User: An arginine on a helix of my target, an ArsR family DNA-binding transcriptional regulator from Sphingomonadaceae, sits among the loops of an antibody Fv. What holds it there?

Target: MKNEMIAVVDRASAFLKALSGRSRFLLLCHLLDGEKSVGELARLTEARDTAVSQQLALLRREGMVAARRDGQMIFYTLASEEARQMLEAMYDLFYKQDAAEVQQVQEAIPA

Starting Fv: VH: QVQLVQSGAEVKKPGASVKVSCKAFGYTFTAYVMHWVRQAPGQGLEWVGWINLGNGLTNYAQKFQGRVTMTRDTSISTAYMELSRLRSDDTAVYYCAREDVDIFGMDIWGQGTMVTVSS VL: DIQMTQSPSSVSASVGDRVTIACRASESVYAELNWYQQRPGKAPQLLIYAASNLHSGVPSRFSGSGSGTDFTLTINSLQPEDFATYYCQQENIDPITFGGGTKLEIK

The predicted pose of the binder on its target:
């Protein structure tokens, strides 16, 4: 139905908008392999704790990350399967492909 | 003319429910988060919860879990907060407040809706 | 839950004075700290977001500073319209919490 299609487009558009910032995208990439604290993510992205905290708040409002308290520590995890699958697909498109191409070039050059 | 216009004052008996509306004007409704914040007479501000107006995701303060429901109707740019099993200490002004995701601040507030719970 | 403690709870001052209001969080909120002004009978209005950024249309006599757990709001050269109640609010993690407020009165 036309109304059902429009609703899907609106949800997908909001999802893509939330993913599209370089800083937010990089934070999500670092959450693919496990939960991390704000300080840990700040170190990994070479950003200020404050900037990371702001980006995580946006991602939390969008349902892409979840916060888990363990004592005085707060850990963030990836909470959206759609985001996980999108990030894995981007890895396959850009990083795996680049690595394979470099390997092919090296093997084609005679020693 | 960006503004939020809330429904009128309500008087309720203990045990009843109230549903407050908040209609948005002058901006893209679904691009924002809406908070609900209450203020008992002579008291400070108390957060009730938020709703993401684009995707419908909610989060409520623990003291309201099970009694509050936040919804929205995107076709008329209106958010709702329903509070059930009212008691006298729910008497307060209830505000809706828009959060701009770029600044993470409640930048536009409704005028408030007085809810009085008395027998 | 992150407790937000404001001090003082009230202050009397004259037009032209400089006033500083403190807000302390029970644990780090980084710079996720907002300040609001509420005039009697009115809804709150955003003054400062992310600890130190002036919201659009807010006079430059208002400033915010701090990070972590200790924050201040400063009003330089008070004007008649500044006599109101001021609230800090953390947005680091749910539940969102407000300070108890600071009432600024005419001396």
């Amino acid at each position: 139905m036309k109304n059902e299609m429009i609703a899907v487009v609106d949800r997908a558009s909001a999802f893509l908008k939330a993913l599209s910032g370089r800083s937010r995208f990089l934070l999500l990439c670092h959450l693919l392999d496990g939960e991390k604290s704000v300080g840990e993510l700040a170190r990994l992205t070479e950003a200020r704790d404050t900037a990371v905290s702001q980006q995580l708040a946006l991602l939390r409002r969008e349902g892409m990350v979840a916060a888990r308290r363990d004592g005085q520590m707060i850990f963030y995890t990836l909470a959206s399967e759609e985001a996980r699958q999108m990030l894995e697909a981007m890895y396959d498109l850009f990083y795996k492909q680049d690595a394979a191409e470099v390997q092919q070039v090296q093997e084609a050059i005679p020693a | 003319q960006v503004q939020l216009v809330q429904s009128g004052a309500e008087v309720k008996k203990p045990g009843a429910s109230v549903k407050v509306s908040c209609k948005a004007f002058g901006y893209t409704f679904t691009a924002y988060v809406m908070h609900w914040v209450r203020q008992a007479p002579g008291q400070g501000l108390e957060w009730v919860g938020w709703i993401n107006l684009g995707n419908g995701l909610t989060n409520y303060a623990q003291k309201f879990q099970g009694r509050v429901t936040m919804t929205r109707d995107t076709s008329i740019s209106t958010a709702y907060m329903e509070l059930s099993r009212l008691r006298s200490d729910d008497t307060a002004v209830y505000y809706c407040a828009r959060e701009d995701v770029d600044i993470f601040g409640m930048d536009i507030w409704g005028q408030g809706t007085m809810v009085t719970v008395s027998s | 839950d992150i407790q937000m403690t404001q001090s003082p709870s009230s202050v009397s001052a004259s037009v032209g004075d400089r006033v500083t209001i403190a807000c302390r969080a029970s644990e780090s909120v980084y710079a996720e700290l907002n300040w609001y002004q509420q005039r009697p009978g009115k809804a709150p209005q955003l003054l400062i977001y992310a600890a130190s950024n002036l919201h659009s249309g807010v006079p430059s006599r208002f400033s915010g500073s701090g990070s972590g757990t200790d924050f201040t709001l400063t009003i330089n050269s008070l004007q008649p319209e500044d006599f109101a109640t001021y609230y800090c609010q953390q947005e680091n993690i749910d539940p969102i919490t407000f300070g108890g407020g600071t009432k600024l009165e005419i001396k």

Reply: That is Arg61. It forms salt bridges with HC Glu99, LC Glu91 and LC Asp94, while HC Val33 and HC Trp50 rest against it. HC and LC mark the antibody's heavy and light chains, unmarked residues are the target's, and numbering runs sequentially along each chain. All structures and binding outcomes here are computed, and none comes from an experiment.

User: The first step changes HC leucine 57 to histidine, LC alanine 31 to glutamine and LC isoleucine 93 to phenylalanine. What happens?

Reply: HC Leu57 grazes the stretch from Arg60 to Gly63, LC Ala31 meets Thr50, and LC Ile93 lies against Ile74. Predicted affinity is lower, so the start remains the incumbent, the best design so far. The variant has no reliable modelled placement, and no single mutation can be blamed.

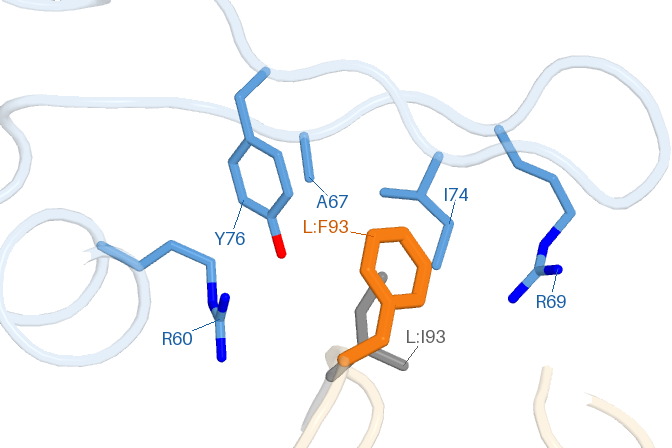
LC isoleucine 93 to phenylalanine near Ala67, Arg69 and Ile74, with the old side chain gray, the new one orange and target residues blue. Dashes in these pictures mark polar contacts in a single prediction; some don't hold up in repeat predictions, and the text doesn't count them.

User: What about HC glutamate 99 to aspartate, LC tyrosine 30 to phenylalanine and LC aspartate 94 to serine?

Reply: Both original acids pair with Arg61, and LC Tyr30 covers Val38, Asp49 and Ser53. This step ranks far lower. Its contacts are uncertain, but shortening one acid and removing another may leave Arg61 poorly paired.

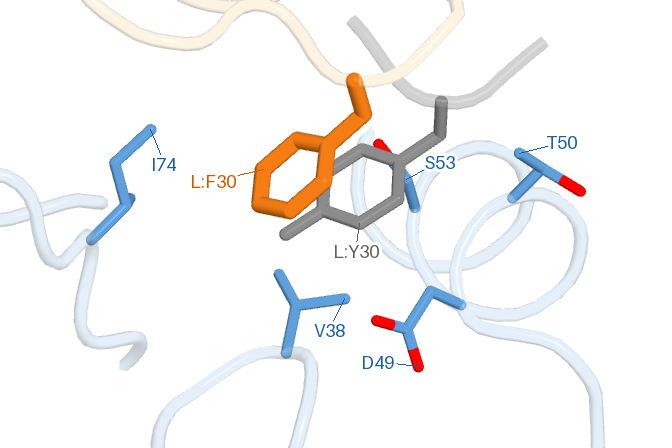
LC tyrosine 30 to phenylalanine beside Val38, Asp49 and Ser53.

User: And HC phenylalanine 104 to tyrosine with LC alanine 31 to tyrosine?

Reply: HC Phe104 sits against Gln54, Ala57 and Leu58, and LC Ala31 against Thr50. The pair comes out far behind in the prediction. Crowding along the helix is possible, though there is no dependable structure to show it.

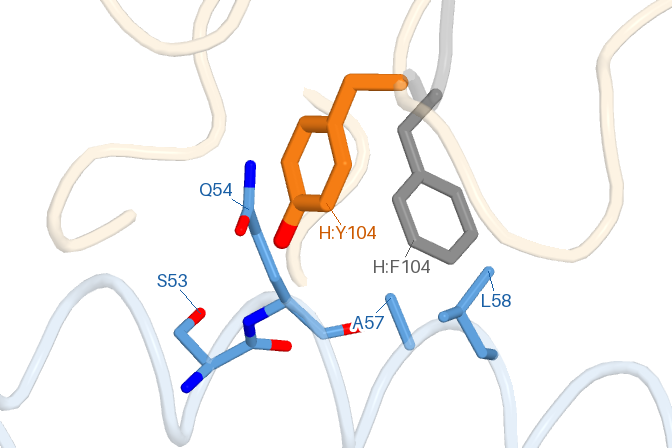
HC phenylalanine 104 to tyrosine near Gln54, Ala57 and Leu58.

User: What does HC phenylalanine 104 to tyrosine do alone?

Reply: It adds a hydroxyl to the ring lying on Gln54, Ala57 and Leu58. The predicted effect is negative, though less so than for the pair, suggesting that LC Tyr31 added a penalty there. The new geometry is unresolved; burying a hydroxyl without a partner could be the cost.

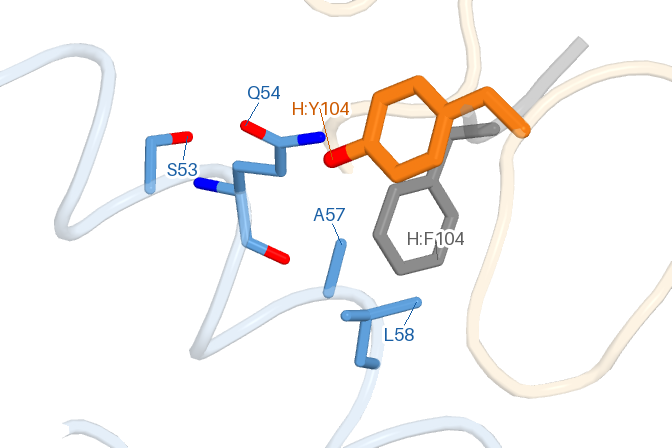
The lone mutation of HC phenylalanine 104 to tyrosine, with Ser53, Gln54, Ala57 and Leu58.

User: How does LC aspartate 94 to glutamate fare?

Reply: The aspartate forms a salt bridge with Arg61. Predicted affinity is higher with glutamate, and this variant becomes the incumbent. LC Glu94 pairs with both Arg60 and Arg61, probably because its extra methylene lets the same charge reach farther. Elsewhere, LC Glu32 gains a hydrogen bond to Ser53 and stops packing against Gln54, while LC Ala31 eases off Thr50.

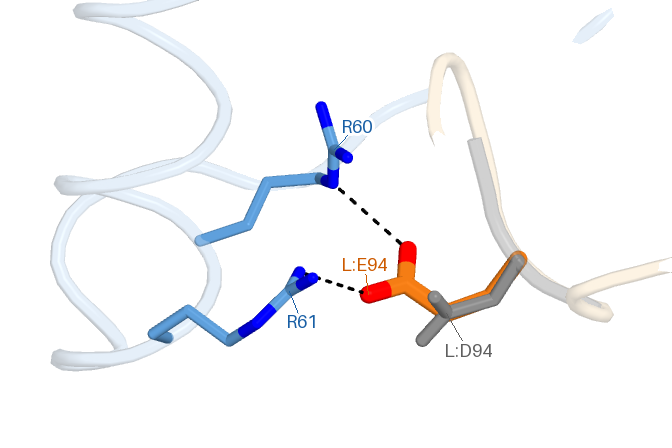
LC aspartate 94 to glutamate beside Arg60 and Arg61.

User: What about LC alanine 31 to glutamine on that background?

Reply: The alanine now only brushes Thr50. The mutation is predicted to be tolerated, ranking about level, and the incumbent stays. Glutamine settles against Thr50 and LC Glu32 regains its packing with Gln54, so added contact need not raise predicted affinity.

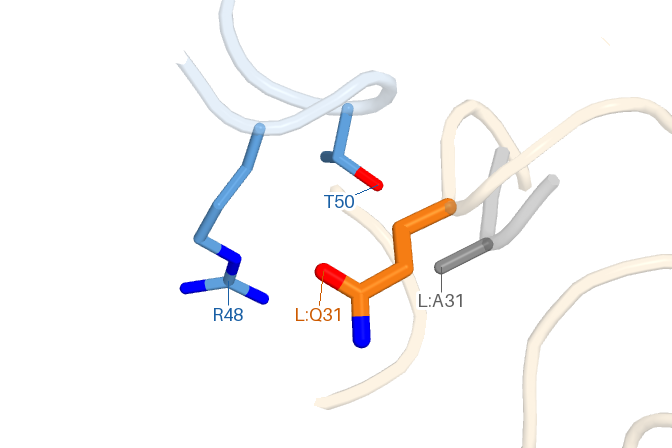
LC alanine 31 to glutamine near Arg48 and Thr50.

User: And HC asparagine 52 to arginine?

Reply: The asparagine hydrogen-bonds to the backbone of Arg61. The variant ranks lower. Its arginine makes a salt bridge with Glu62 instead, and LC Glu32 loses its bond to Ser53. The new charge pair apparently does not repay the lost hydrogen bonds.

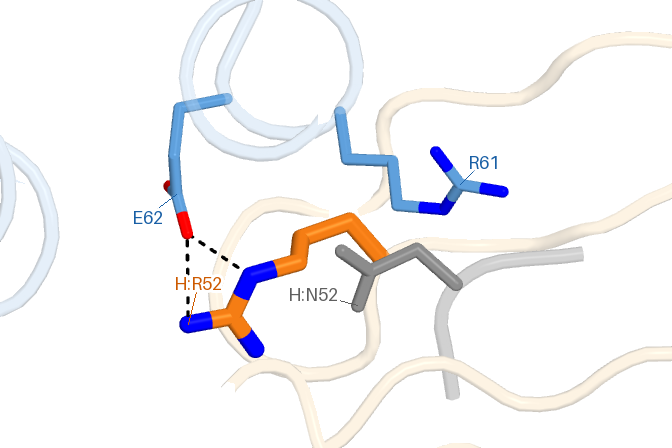
HC asparagine 52 to arginine beside Arg61 and Glu62.

User: Take LC glutamate 91 to tyrosine, LC isoleucine 93 to asparagine and LC glutamate 94 to tryptophan together.

Reply: LC Glu91 pairs with Arg61, LC Glu94 with Arg60 and Arg61, and LC Ile93 touches Arg60, Ala67 and Ile74. This step is predicted to be severely damaging. No trustworthy complex emerges, but bulky rings replacing acids and a polar group replacing a hydrophobic one could all contribute.

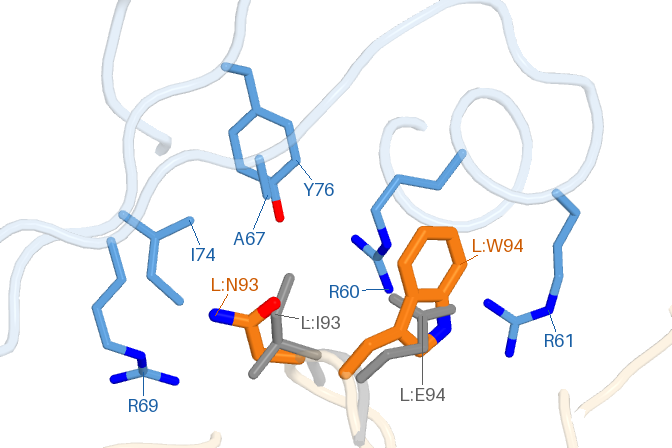
LC glutamate 94 to tryptophan and LC isoleucine 93 to asparagine, overlaid on the incumbent's pose near Arg60, Arg61 and Ile74.

User: What comes of HC leucine 57 to tryptophan with LC alanine 31 to tryptophan?

Reply: Both old residues make only glancing contact, the leucine with Arg60 through Gly63 and the alanine with Thr50. Predicted affinity is much lower. Where the rings would sit is unclear; one or both positions may lack room for tryptophan.

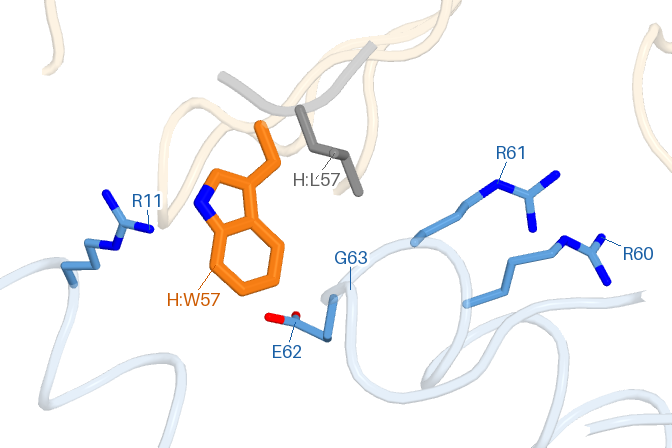
HC leucine 57 to tryptophan near Arg60, Arg61, Glu62 and Gly63.

User: And HC phenylalanine 104 to valine with LC glutamate 91 to glutamine?

Reply: In the incumbent, the ring rests on Ala57 and Leu58, and the acid pairs with Arg61. Predicted affinity is about unchanged, and neither mutation is carried forward. HC Val104 still reaches Leu58, while LC Gln91 makes a backbone hydrogen bond with Arg60 in place of the salt bridge. LC Asn92 loses its bond to Ser53, but packing appears between HC Glu99 and Arg61, LC Ala31 and Thr50, and LC Glu32 and Gln54. Gains and losses plausibly cancel.

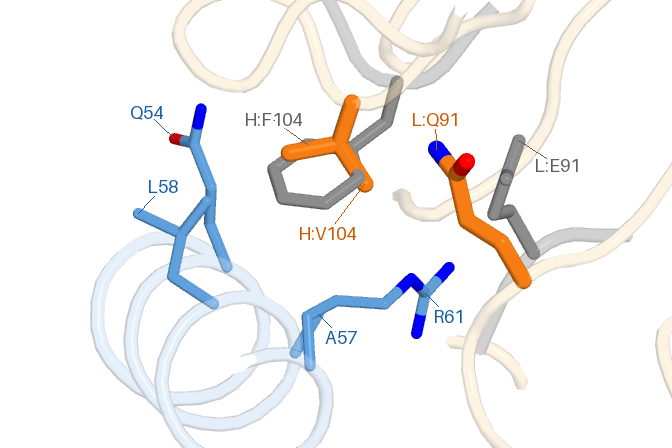
HC phenylalanine 104 to valine and LC glutamate 91 to glutamine, with Ala57, Leu58 and Arg61.

User: How about HC asparagine 55 to histidine, LC tyrosine 30 to lysine and LC alanine 50 to isoleucine?

Reply: HC Asn55 skims Arg61 and Glu62, LC Tyr30 lies across Val38, Asp49 and Ser53, and LC Ala50 just reaches Gln54. The predicted effect is strongly negative, with no convincing bound arrangement. Losing the tyrosine's broad face is a reasonable suspect, but this step does not isolate it.

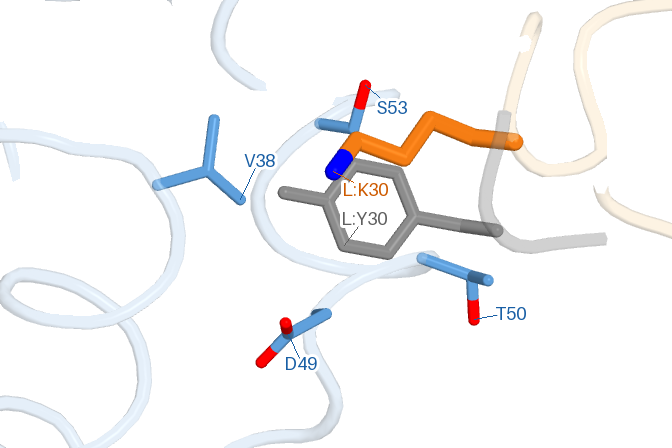
LC tyrosine 30 to lysine beside Val38, Asp49, Thr50 and Ser53.

User: What does HC leucine 57 to glycine do?

Reply: The leucine lightly touches Arg60 through Gly63. Glycine ranks far lower and leaves the binding geometry undetermined. Such faint contacts do not explain the loss; perhaps glycine makes the loop too flexible.

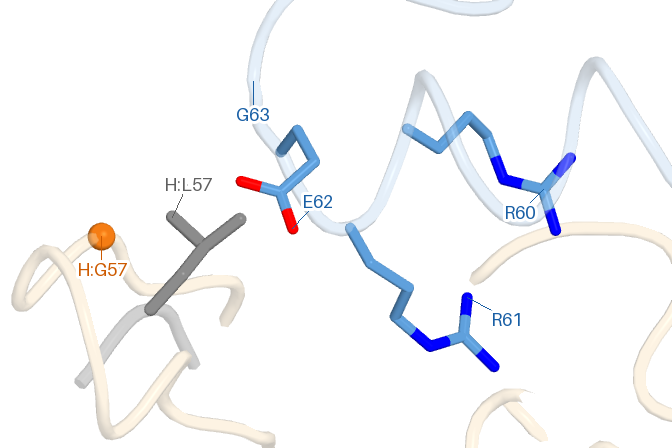
HC leucine 57 to glycine near Arg60 through Gly63.

User: And HC tryptophan 50 to aspartate with LC isoleucine 93 to leucine?

Reply: The tryptophan flanks Arg61, and the isoleucine meets Arg60, Ala67 and Ile74. The variant comes out far behind in the prediction, and its contacts cannot be assigned. An acid may be a poor substitute for an aromatic wall beside an arginine already supplied with acids, although leucine's different branching could also matter.

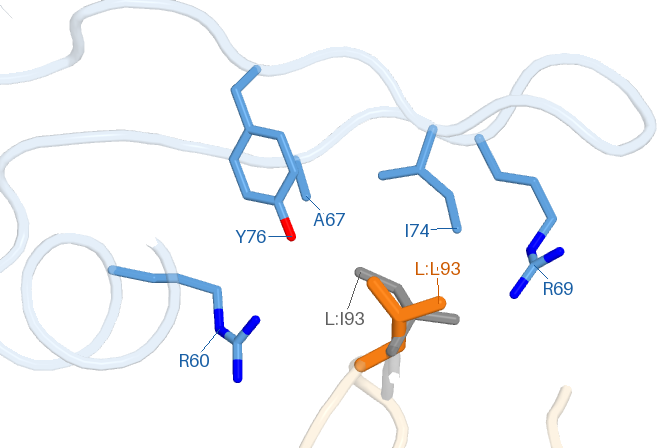
LC isoleucine 93 to leucine near Arg60, Ala67 and Ile74.

User: What about HC valine 33 to leucine with LC alanine 31 to leucine?

Reply: The valine leans on Arg61, and the alanine grazes Thr50. Predicted affinity is lower. HC Leu33 keeps the Arg61 contact and LC Leu31 packs against Thr50, so the contacts offer no clear explanation.

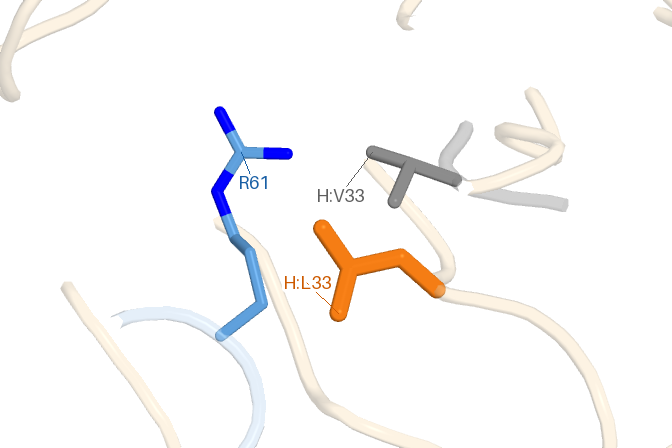
HC valine 33 to leucine beside Arg61.

User: And HC asparagine 55 to arginine with HC phenylalanine 104 to serine?

Reply: The asparagine sits at the fringe of Arg61 and Glu62, while the ring covers Ala57 and Leu58. The combination is predicted to be very damaging. Without a credible structure, I can only infer that serine leaves the hydrophobic patch bare, or that the added positive charge repels Arg61.

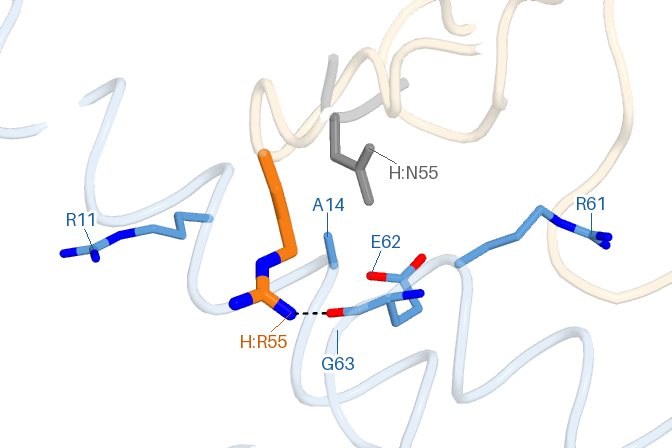
HC asparagine 55 to arginine near Arg11, Arg61 and Glu62.

User: How do LC glutamate 32 to asparagine and LC asparagine 92 to valine fare?

Reply: Both old residues hydrogen-bond to Ser53, and the glutamate also packs against it. The pair comes out ahead in the prediction and joins LC Glu94 in the incumbent. LC Asn32 rests on Thr50 and bonds to its backbone, LC Val92 keeps the backbone hydrogen bond with Arg60, and LC Ala31 gains packing and a backbone hydrogen bond with Thr50. A closer fit around Thr50 may outweigh the lost Ser53 bonds, though neither mutation can take the credit alone.

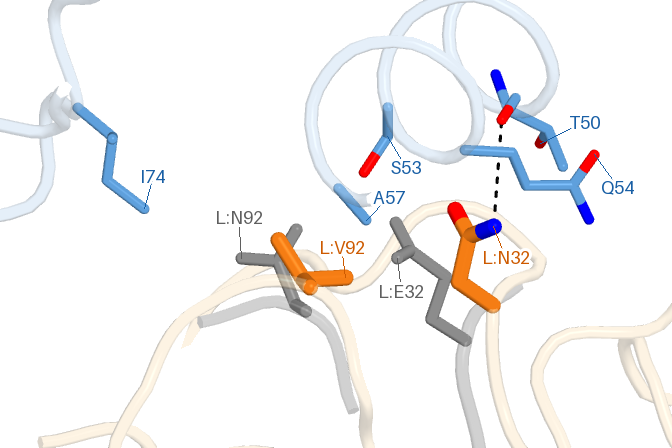
LC glutamate 32 to asparagine and LC asparagine 92 to valine, with Thr50, Ser53 and Ala57.

User: What about HC valine 101 to leucine, HC phenylalanine 104 to leucine and LC asparagine 32 to leucine?

Reply: In this incumbent, HC Val101 scarcely reaches Leu58, HC Phe104 lies on Gln54, Ala57 and Leu58, and LC Asn32 holds Thr50. The step is predicted to be advantageous, and all three mutations are kept. HC Leu101 packs against Leu58 and Arg61, HC Leu104 against Gln54 and Ala57, and LC Leu32 against Thr50, Ser53 and Gln54. LC Ile93 also gains contact with Arg69. Together, the leucines seem to spread nonpolar cover along the helix.

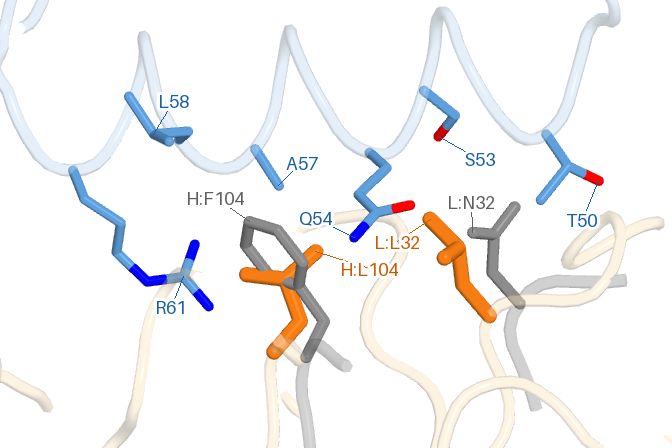
HC phenylalanine 104 to leucine and LC asparagine 32 to leucine, with Thr50, Ser53, Gln54 and Ala57.

User: Which design is best overall?

Reply: The one from that step, which ranks far higher than the start, with a moderately confident predicted interface. It differs from the start by HC Leu101, HC Leu104, LC Leu32, LC Val92 and LC Glu94.

Final Fv: VH: QVQLVQSGAEVKKPGASVKVSCKAFGYTFTAYVMHWVRQAPGQGLEWVGWINLGNGLTNYAQKFQGRVTMTRDTSISTAYMELSRLRSDDTAVYYCAREDLDILGMDIWGQGTMVTVSS VL: DIQMTQSPSSVSASVGDRVTIACRASESVYALLNWYQQRPGKAPQLLIYAASNLHSGVPSRFSGSGSGTDFTLTINSLQPEDFATYYCQQEVIEPITFGGGTKLEIK

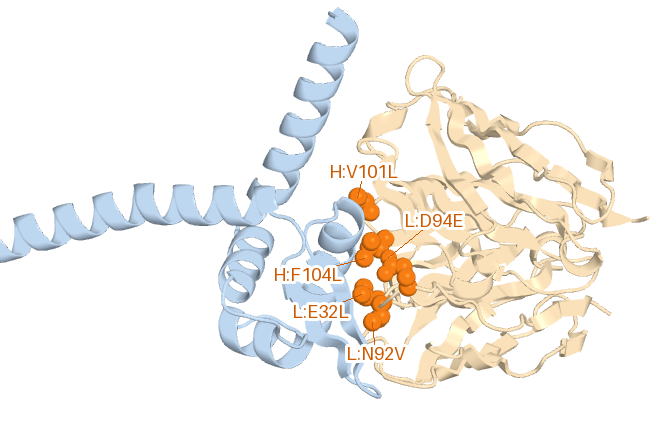
The whole final complex, with the target pale blue, the binder pale orange and side chains that differ from the start as orange spheres.

User: So what does this target want from a binder?

Reply: The predictions favor acids around its arginines, especially a glutamate at LC 94 long enough to reach Arg60 and Arg61. HC Glu99 and LC Glu91 also pair with Arg61, though glutamine at LC 91 is tolerated alongside HC Val104, and LC Glu27 pairs with Arg69. HC Val33, HC Trp50 and the hydrogen bond from HC Asn52 complete the setting for Arg61.

Along the helix from Thr50 to Leu58, they favor medium aliphatic side chains, with leucines at HC 101, HC 104 and LC 32 supported as a group. LC Val92 bonds to Arg60 through the backbone and needs no polar side chain. The best design also keeps aromatic LC Tyr30 over Val38 and branched LC Ile93 against Ala67, Arg69 and Ile74.

They disfavor tyrosine at HC 104, arginine at HC 52 and glycine at HC 57, each on its own. Large hydrophobic residues at LC 31, and disturbing several acids around Arg61 at once, also look worth avoiding, though that evidence comes from combined mutations.